Editing a nanobody against a Nostoc repeat protein

The target is a tetratricopeptide repeat protein from the cyanobacterium Nostoc, or possibly one domain of it. The site lies mostly on helices, where aromatic and aliphatic side chains mix with charged and polar ones. The binder is a nanobody of 117 residues.

Target sequence: MAIRLTDTPKVPTLTAEDFFNQGLDKQKKGDLQGAITAYTEAIRLNPNFAPAYYNRGVVRTELGDKKGAITDLQQAADIFKQQGKIEDYQKALEIINQLQK

Starting binder: QVQLQESGGGLVQPGGSLRLSCAASGSDSFFPSMGWYRQAPGKQRELVAAITGSVLKKYADSVKGRFTISRDNAKNTVYLQMNSLKPEDTAVYYCTASLIFGGSAYWGQGTQVTVSS

A model of the two together, with the target as the first chain:
Amino acid sequence: MAIRLTDTPKVPTLTAEDFFNQGLDKQKKGDLQGAITAYTEAIRLNPNFAPAYYNRGVVRTELGDKKGAITDLQQAADIFKQQGKIEDYQKALEIINQLQK
Amino acid sequence: QVQLQESGGGLVQPGGSLRLSCAASGSDSFFPSMGWYRQAPGKQRELVAAITGSVLKKYADSVKGRFTISRDNAKNTVYLQMNSLKPEDTAVYYCTASLIFGGSAYWGQGTQVTVSS
């Protein structure tokens, strides 16, 4: 028995990049909790999406969650290193160092 | 496409103050990091200050306690408040903005700061 013609409207499928871009917009507008939610969804859809971990770590710093920020930034650094993105890896490590001072 | 435009430079006496501004245009994106570099004649370009998000700030030792970096995320603008200026601060000051995704860094054309008695 098919229900889709009567019960389920078509909903656009959002990608990890779509949620990441929503996070950027929310961060720009100062909606820090909304930014975390959006970056978290990007990570759920793509656990190897290093920019989402990096930016969630930055937002967590803004909110005073140092441990959560370091965890996220370390995950971003690990992924960047695996991908050979050495400049991005170094940027993440520099932020971790600043947080530990 | 992205363009950084510095402003607020000029001539000032030792002990004076200047406020530099730099607005990014051509993109509505958020830049995780923005900052200021400077280059004096015959010297290498050096970091002056960087800000990540709105609270993580890094300063060159030579400017700590005298310079303050801040930003307005909605305007894609970074500021450098420069107090207690010294002749050694004379340089061209360059704005930078960085997108972590893709590794890109953008640079402004520079604004001259001259500290002279």
């Amino acid at each position: 028995m098919a229900i889709r013609l009567t019960d389920t409207p078509k909903v656009p499928t959002l990608t990890a990049e779509d949620f990441f871009n929503q996070g950027l917009d929310k961060q720009k507008k100062g909606d820090l909790q909304g930014a975390i939610t959006a970056y978290t969804e990007a990570i759920r859809l793509n656990p190897n999406f290093a920019p989402a971990y990096y930016n969630r770590g930055v937002v967590r710093t803004e909110l005073g969650d140092k441990k959560g920020a370091i965890t996220d930034l370390q995950q971003a650094a690990d992924i960047f290193k695996q991908q050979g993105k050495i400049e991005d890896y170094q940027k993440a490590l520099e932020i971790i160092n600043q947080l530990q001072k | 496409q992205v363009q950084l435009q510095e402003s607020g430079g000029g001539l000032v006496q030792p002990g004076g103050s200047l406020r530099l501004s730099c607005a990014a245009s051509g993109s509505d994106s958020f830049f995780p990091s923005m900052g200021w570099y400077r280059q004096a004649p015959g010297k290498q370009r050096e970091l002056v200050a960087a800000i990540t998000g709105s609270v993580l700030k890094k300063y060159a030792d030579s400017v700590k306690g005298r310079f303050t970096i801040s930003r307005d995320n909605a305007k894609n603008t970074v500021y450098l408040q420069m107090n207690s200026l010294k002749p050694e601060d004379t340089a061209v000051y360059y704005c930078t903005a960085s997108l972590i995704f893709g590794g890109s860094a953008y640079w402004g054309q520079g604004t001259q700061v001259t500290v002279s008695s």

Numbering runs sequentially along each chain, without an antibody scheme. At the start, the binder's CDR1 loop meets the target around L24, K28 and Y54. CDR2 lies against target V58, T61, E62 and I95, while CDR3 reaches target P51, F80 and K91. Structures and outcomes alike are computed rather than measured, each effect reflecting how a model rates the interface.

Trial 1 makes S29→W in CDR1, where the serine only grazes target L24 and K28. This edit is predicted to impair binding. The tryptophan finds no lasting contact, and binder A74 loses its backbone hydrogen bond to target K28. The large ring may unsettle its surroundings while adding nothing of its own.

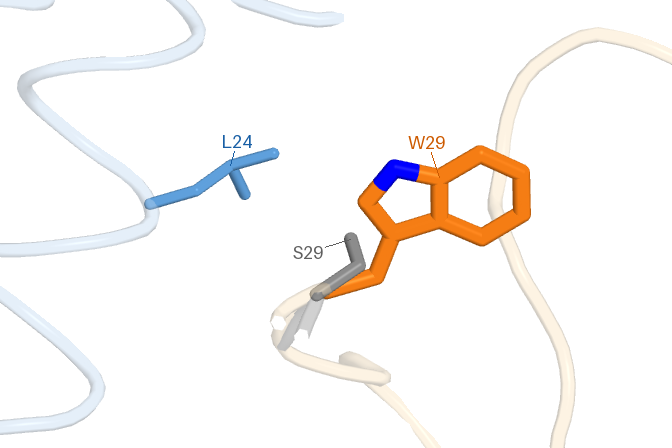
S29→W near target L24, with the old side chain gray, the new one orange and the target blue. The close-ups each come from a single predicted structure, whose polar contacts are dashed; the text goes by what most predictions agree on, which may be fewer bonds.

Trial 2 evaluates L56→K in CDR2, replacing a leucine that rests on target T61 and L99. This binder is predicted to bind far more weakly than the running best, still the starting design. The model cannot place it reliably, so its contacts are unknown. A plausible cause is the cost of pressing a charge against a largely nonpolar patch.

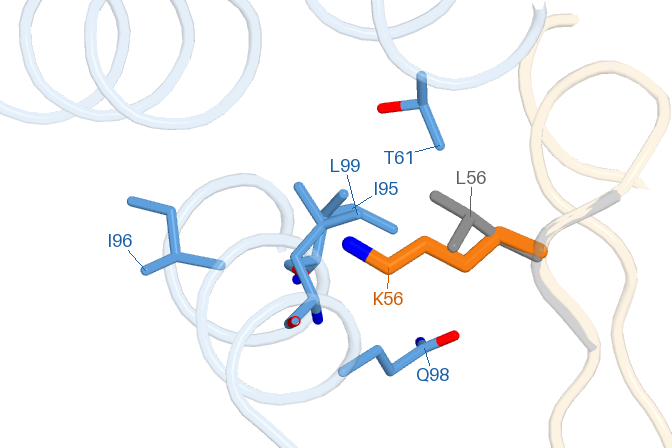
L56→K laid onto the earlier pose, with target T61, I95, I96, Q98 and L99.

Trial 3 is T52→V, swapping a hydroxyl for a methyl on a CDR2 residue that touches target V58 and I95. Against the running best, predicted binding is weaker. Valine keeps those contacts and adds target Y54, and the backbone of binder K57 bonds to target Q98. However, binder V55 loses its backbone hydrogen bond to target E62, and binder L56 and N73 leave target L99 and K28, respectively. The losses seem to outweigh the gains.

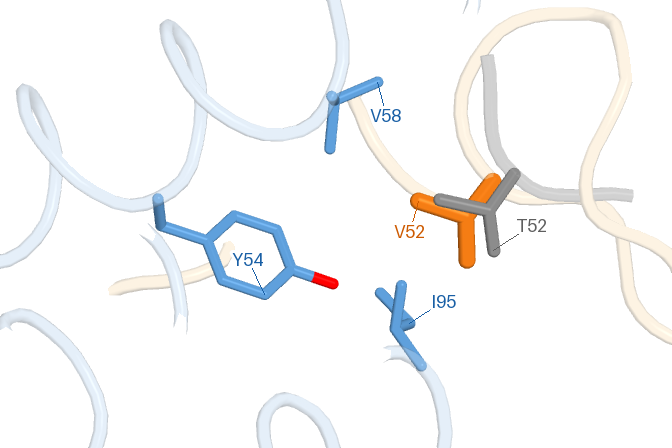
T52→V among target Y54, V58 and I95.

Trial 4 makes F30→L in CDR1, where the ring lies against target L24, Q27 and K28. With this edit, affinity is expected to decrease sharply. Leucine keeps target Q27 and K28 but misses L24. The binder's framework residues N73 and A74 also lose target K28, and binder V55 loses its bond to target E62. The broad aromatic face probably helps seat this side of the binder.

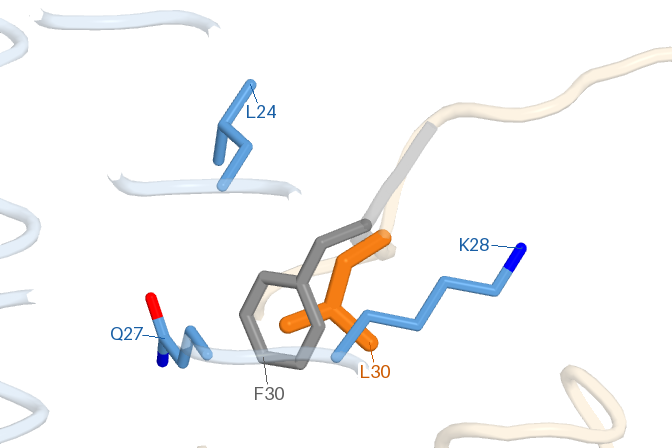
F30→L beside target L24, Q27 and K28.

Trial 5 is V55→K, at a CDR2 valine that touches target T61 and E62 and hydrogen bonds to E62 through its backbone. Carrying this edit, the binder is predicted to be greatly impaired relative to the running best. No dependable pose emerges. Lysine might seem a natural partner for glutamate, but this spot may need a compact, branched side chain.

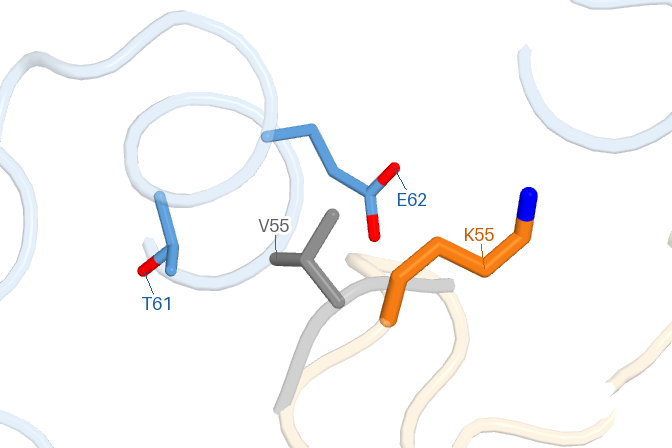
V55→K laid onto the earlier pose, with target T61 and E62.

Trial 6 combines L56→I/S98→D. Binder L56 rests on target T61 and L99, while S98, in CDR3, brushes target K91. The pair is predicted to improve binding, and the variant becomes the running best. The isoleucine sits against target T61 and I95, and the aspartate forms a salt bridge with target K91, although binder V55 loses its backbone bond to target E62. Both the charge pairing and the retained nonpolar contact look favorable, but neither edit can be credited alone.

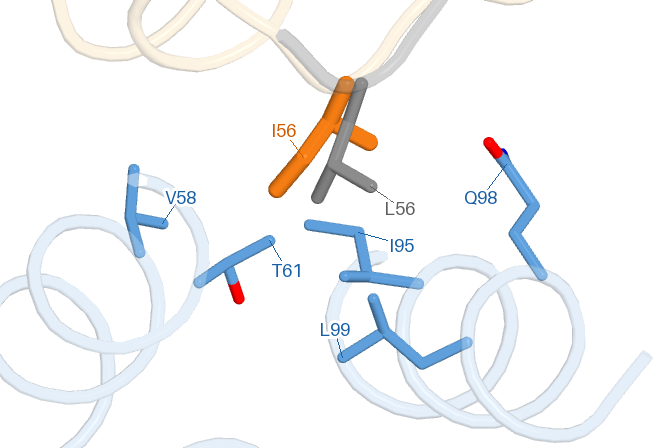
L56→I with target V58, T61, I95, Q98 and L99.

Trial 7 evaluates S33→D/G53→A. In CDR1, S33 lightly touches target Y54, and in CDR2, G53 skims target V58 and E62. This binder is expected to bind much more weakly than the running best. Its placement is too uncertain to read. The new charge may be unwelcome, or the loop may need glycine's small size and backbone freedom.

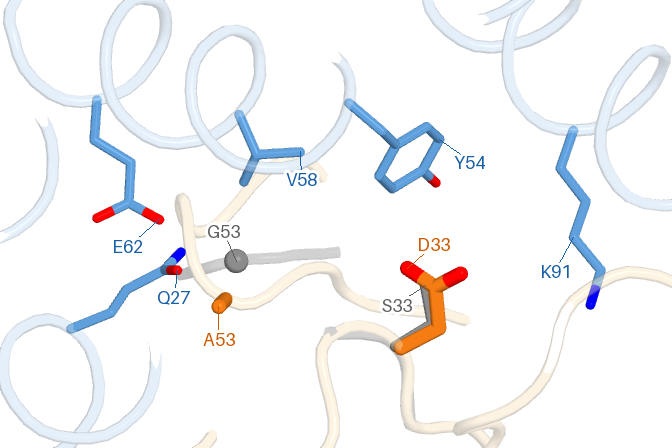
S33→D/G53→A laid onto the earlier pose, with target Q27, Y54, V58, E62 and K91.

Trial 8 makes P32→I in CDR1, where the proline now has only glancing contact with target Y54 and N55. Compared with the running best, modelled binding is stronger, and the edit is kept. Isoleucine settles against target Y54, N55 and V58. It probably fills space that proline left open, and removing the rigid ring may also relax the backbone.

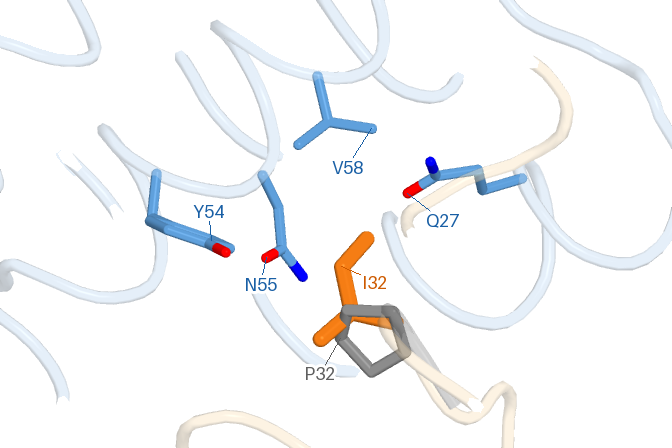
P32→I with target Q27, Y54, N55 and V58.

Trial 9 is I32→D, putting an acid where the isoleucine meets target Y54, N55 and V58. With this edit, affinity is expected to stay about the same, so isoleucine remains. Aspartate trades the packing for a hydrogen bond to target N55. Binder I100 and F101 gain target P51 and F20, respectively, while binder S54 loses its backbone bond to target E62. These changes appear to balance, so position 32 need not be hydrophobic.

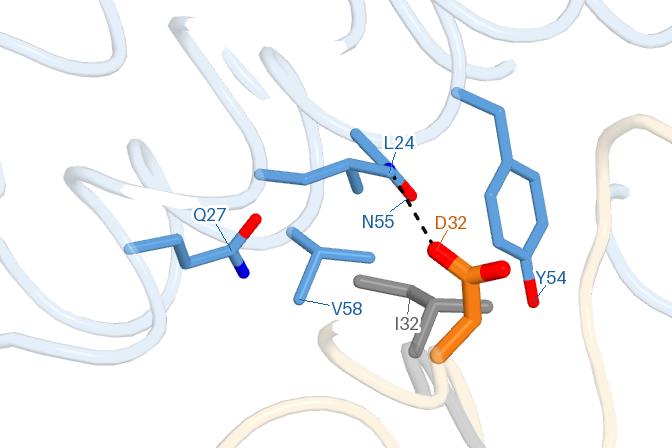
I32→D with target L24, Q27, Y54, N55 and V58.

Trial 10 makes G53→D/S54→G in CDR2. The old glycine just reaches target V58 and E62, and the serine's backbone hydrogen bonds to E62. Carrying both edits, the binder is severely impaired in predicted binding relative to the running best. The model finds no convincing arrangement. Aspartate could repel target E62, though replacing binder G53, as in trial 7, may itself be the problem. The accompanying edits leave that unresolved.

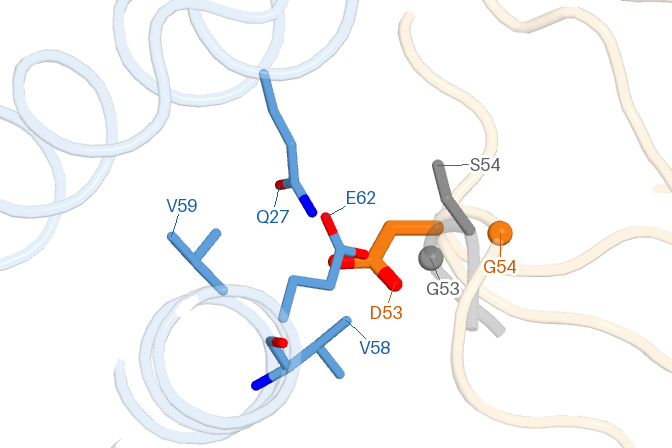
G53→D/S54→G laid onto the earlier pose, with target Q27, V58, V59 and E62.

Trial 11 combines S54→Y/I100→G. Binder S54 makes that backbone bond to target E62, and I100, in CDR3, nestles against target Y54, F80 and D88. Together these edits are predicted to impair binding greatly. There is no trustworthy pose to inspect. Stripping away the isoleucine likely leaves a gap, and tyrosine may crowd CDR2, but the effects cannot be separated.

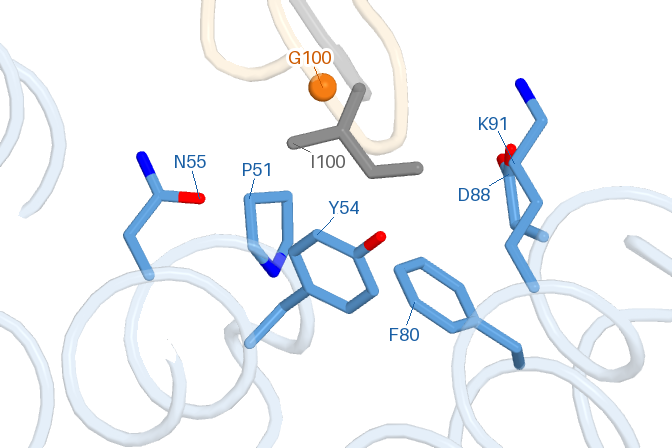
I100→G laid onto the earlier pose, with target P51, Y54, N55, F80, D88 and K91.

Trial 12 evaluates L99→D in the binder's CDR3, at a leucine with no consistent target contact. This binder is predicted to bind about as strongly as the running best, and the edit is not kept. Aspartate finds no stable partner either, which probably explains why such different chemistry matters so little.

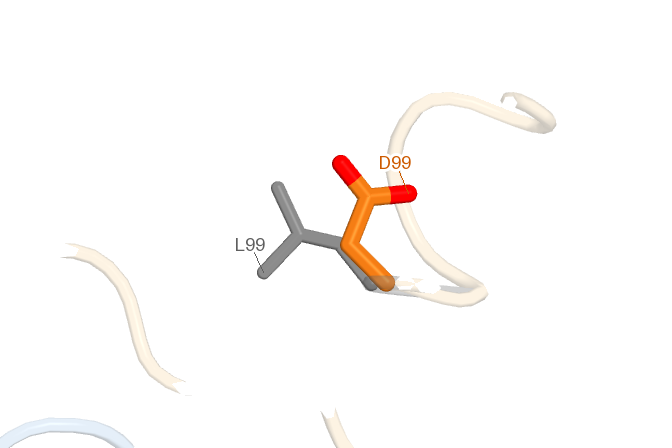
The binder's L99→D, with no target residue near enough to draw.

Trial 13 is F30→E, replacing the CDR1 ring that covers target L24, Q27 and K28. Against the running best, computed binding is far weaker. The variant cannot be positioned with confidence. Glutamate could in principle pair with target K28, but this result and the earlier leucine both suggest that the patch needs a large, flat, nonpolar surface.

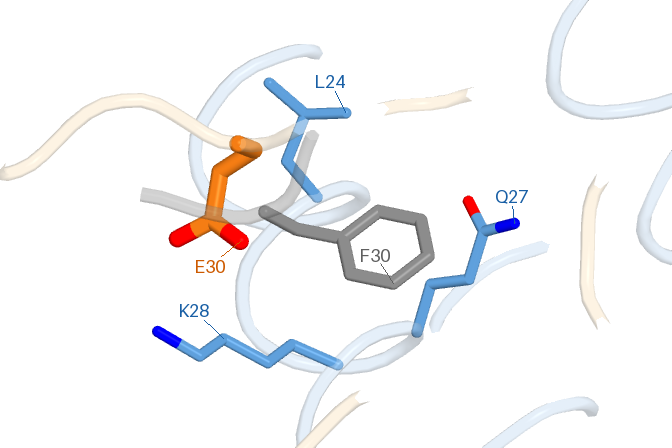
F30→E beside target L24, Q27 and K28.

Trial 14 makes F101→A in CDR3, removing a ring that contacts target E17, F49 and P51. With this edit, affinity is expected to increase, and the variant becomes the running best. Alanine occupies a different spot, against target Y54 and F80. Binder I100 gains target F20 and P51, and the backbone of binder G102 bonds to target K85, although binder T52 loses target I95. The smaller side chain apparently lets the loop settle into a better fit.

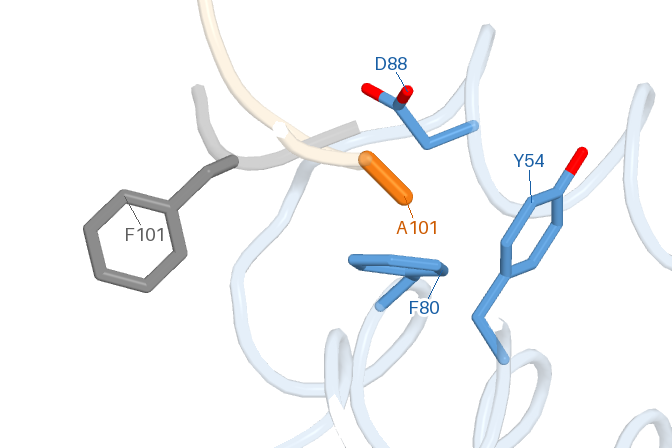
F101→A with the old binder laid onto the new pose, showing target Y54, F80 and D88.

Trial 15 combines S54→N/V55→T in CDR2. Both old residues meet target E62, serine through a backbone hydrogen bond and valine through packing. Carrying these edits, the binder is essentially unchanged in predicted binding, and the running best stands. Both contacts survive, probably because the backbone bond does not require serine and threonine has nearly the shape of valine.

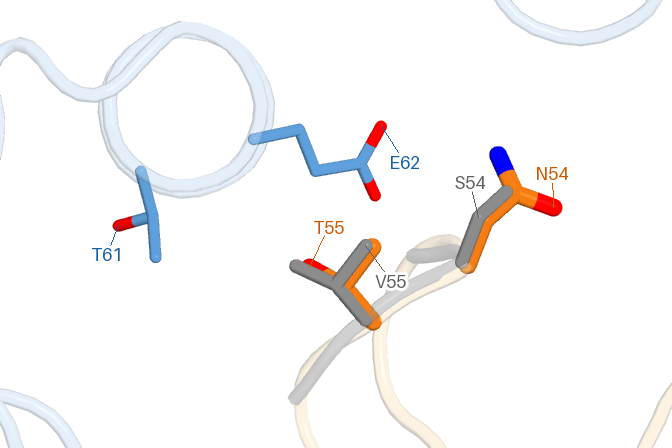
S54→N/V55→T beside target T61 and E62.

Trial 16 is I32→T, at the CDR1 isoleucine lying against target Y54, N55 and V58. This edit is predicted to impair binding, and it is dropped. Threonine keeps target Y54 and N55 and hydrogen bonds to N55, but loses V58. Binder I100 leaves target P51, binder G102 loses its bond to target K85, and binder D98 comes near the like charge of target D88. Since aspartate also gave up target V58 without a clear penalty, before F101→A, these CDR3 changes may matter more than the local loss.

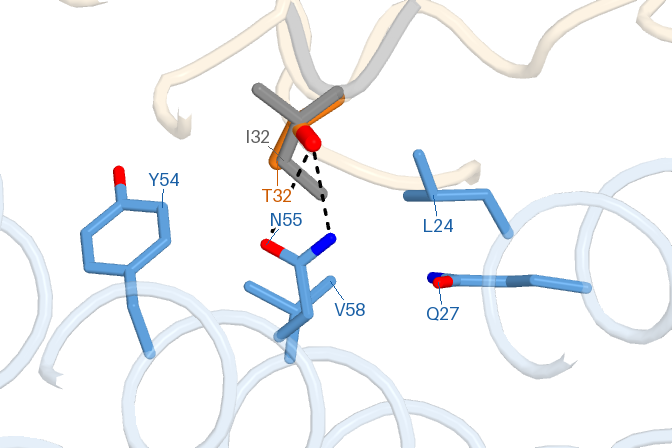
I32→T with target L24, Q27, Y54, N55 and V58.

The overall best design carries P32→I/L56→I/S98→D/F101→A. It is predicted to bind far better than the start, with a confidently modelled interface.

Final binder: QVQLQESGGGLVQPGGSLRLSCAASGSDSFFISMGWYRQAPGKQRELVAAITGSVIKKYADSVKGRFTISRDNAKNTVYLQMNSLKPEDTAVYYCTADLIAGGSAYWGQGTQVTVSS

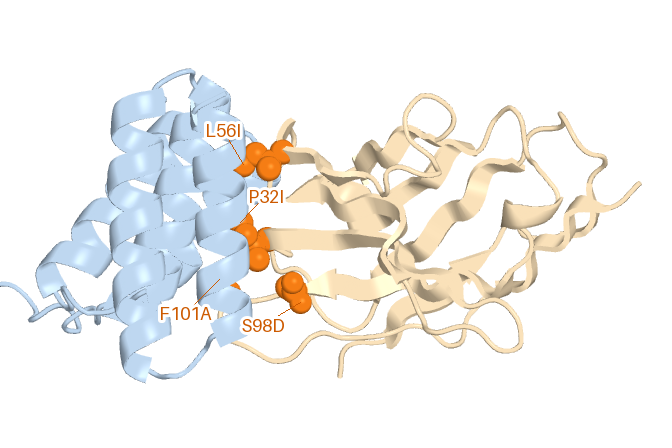
The final complex, with the target pale blue, the binder pale orange and the side chains that differ from the start as orange spheres.

Against this target, the predictions favor close packing from every CDR, supported by well-placed polar contacts. In CDR1, they favor phenylalanine at binder position 30, against target L24, Q27 and K28, and isoleucine at 32, against target Y54, N55 and V58, though aspartate matches it in the background tested. In CDR2, they favor threonine at 52 and compact residues at 54 and 55 beside target E62. The best design also has isoleucine at 56 against target V58, T61 and I95, with salt bridges from binder K58 to target E94 and binder D98 to target K91. In CDR3, a hydrophobic I100 beside a small A101 covers target F20, P51, Y54 and F80, while the backbone of binder G102 bonds to target K85 and D88.

The predictions argue against tryptophan at binder position 29, leucine or glutamate at 30, threonine at 32, valine at 52 and lysine at 55 or 56. Replacing binder G53 or I100 also looks risky, though that evidence comes only from paired edits. An opposite charge nearby on the target appears to be a poor reason to give up a side chain that already fits.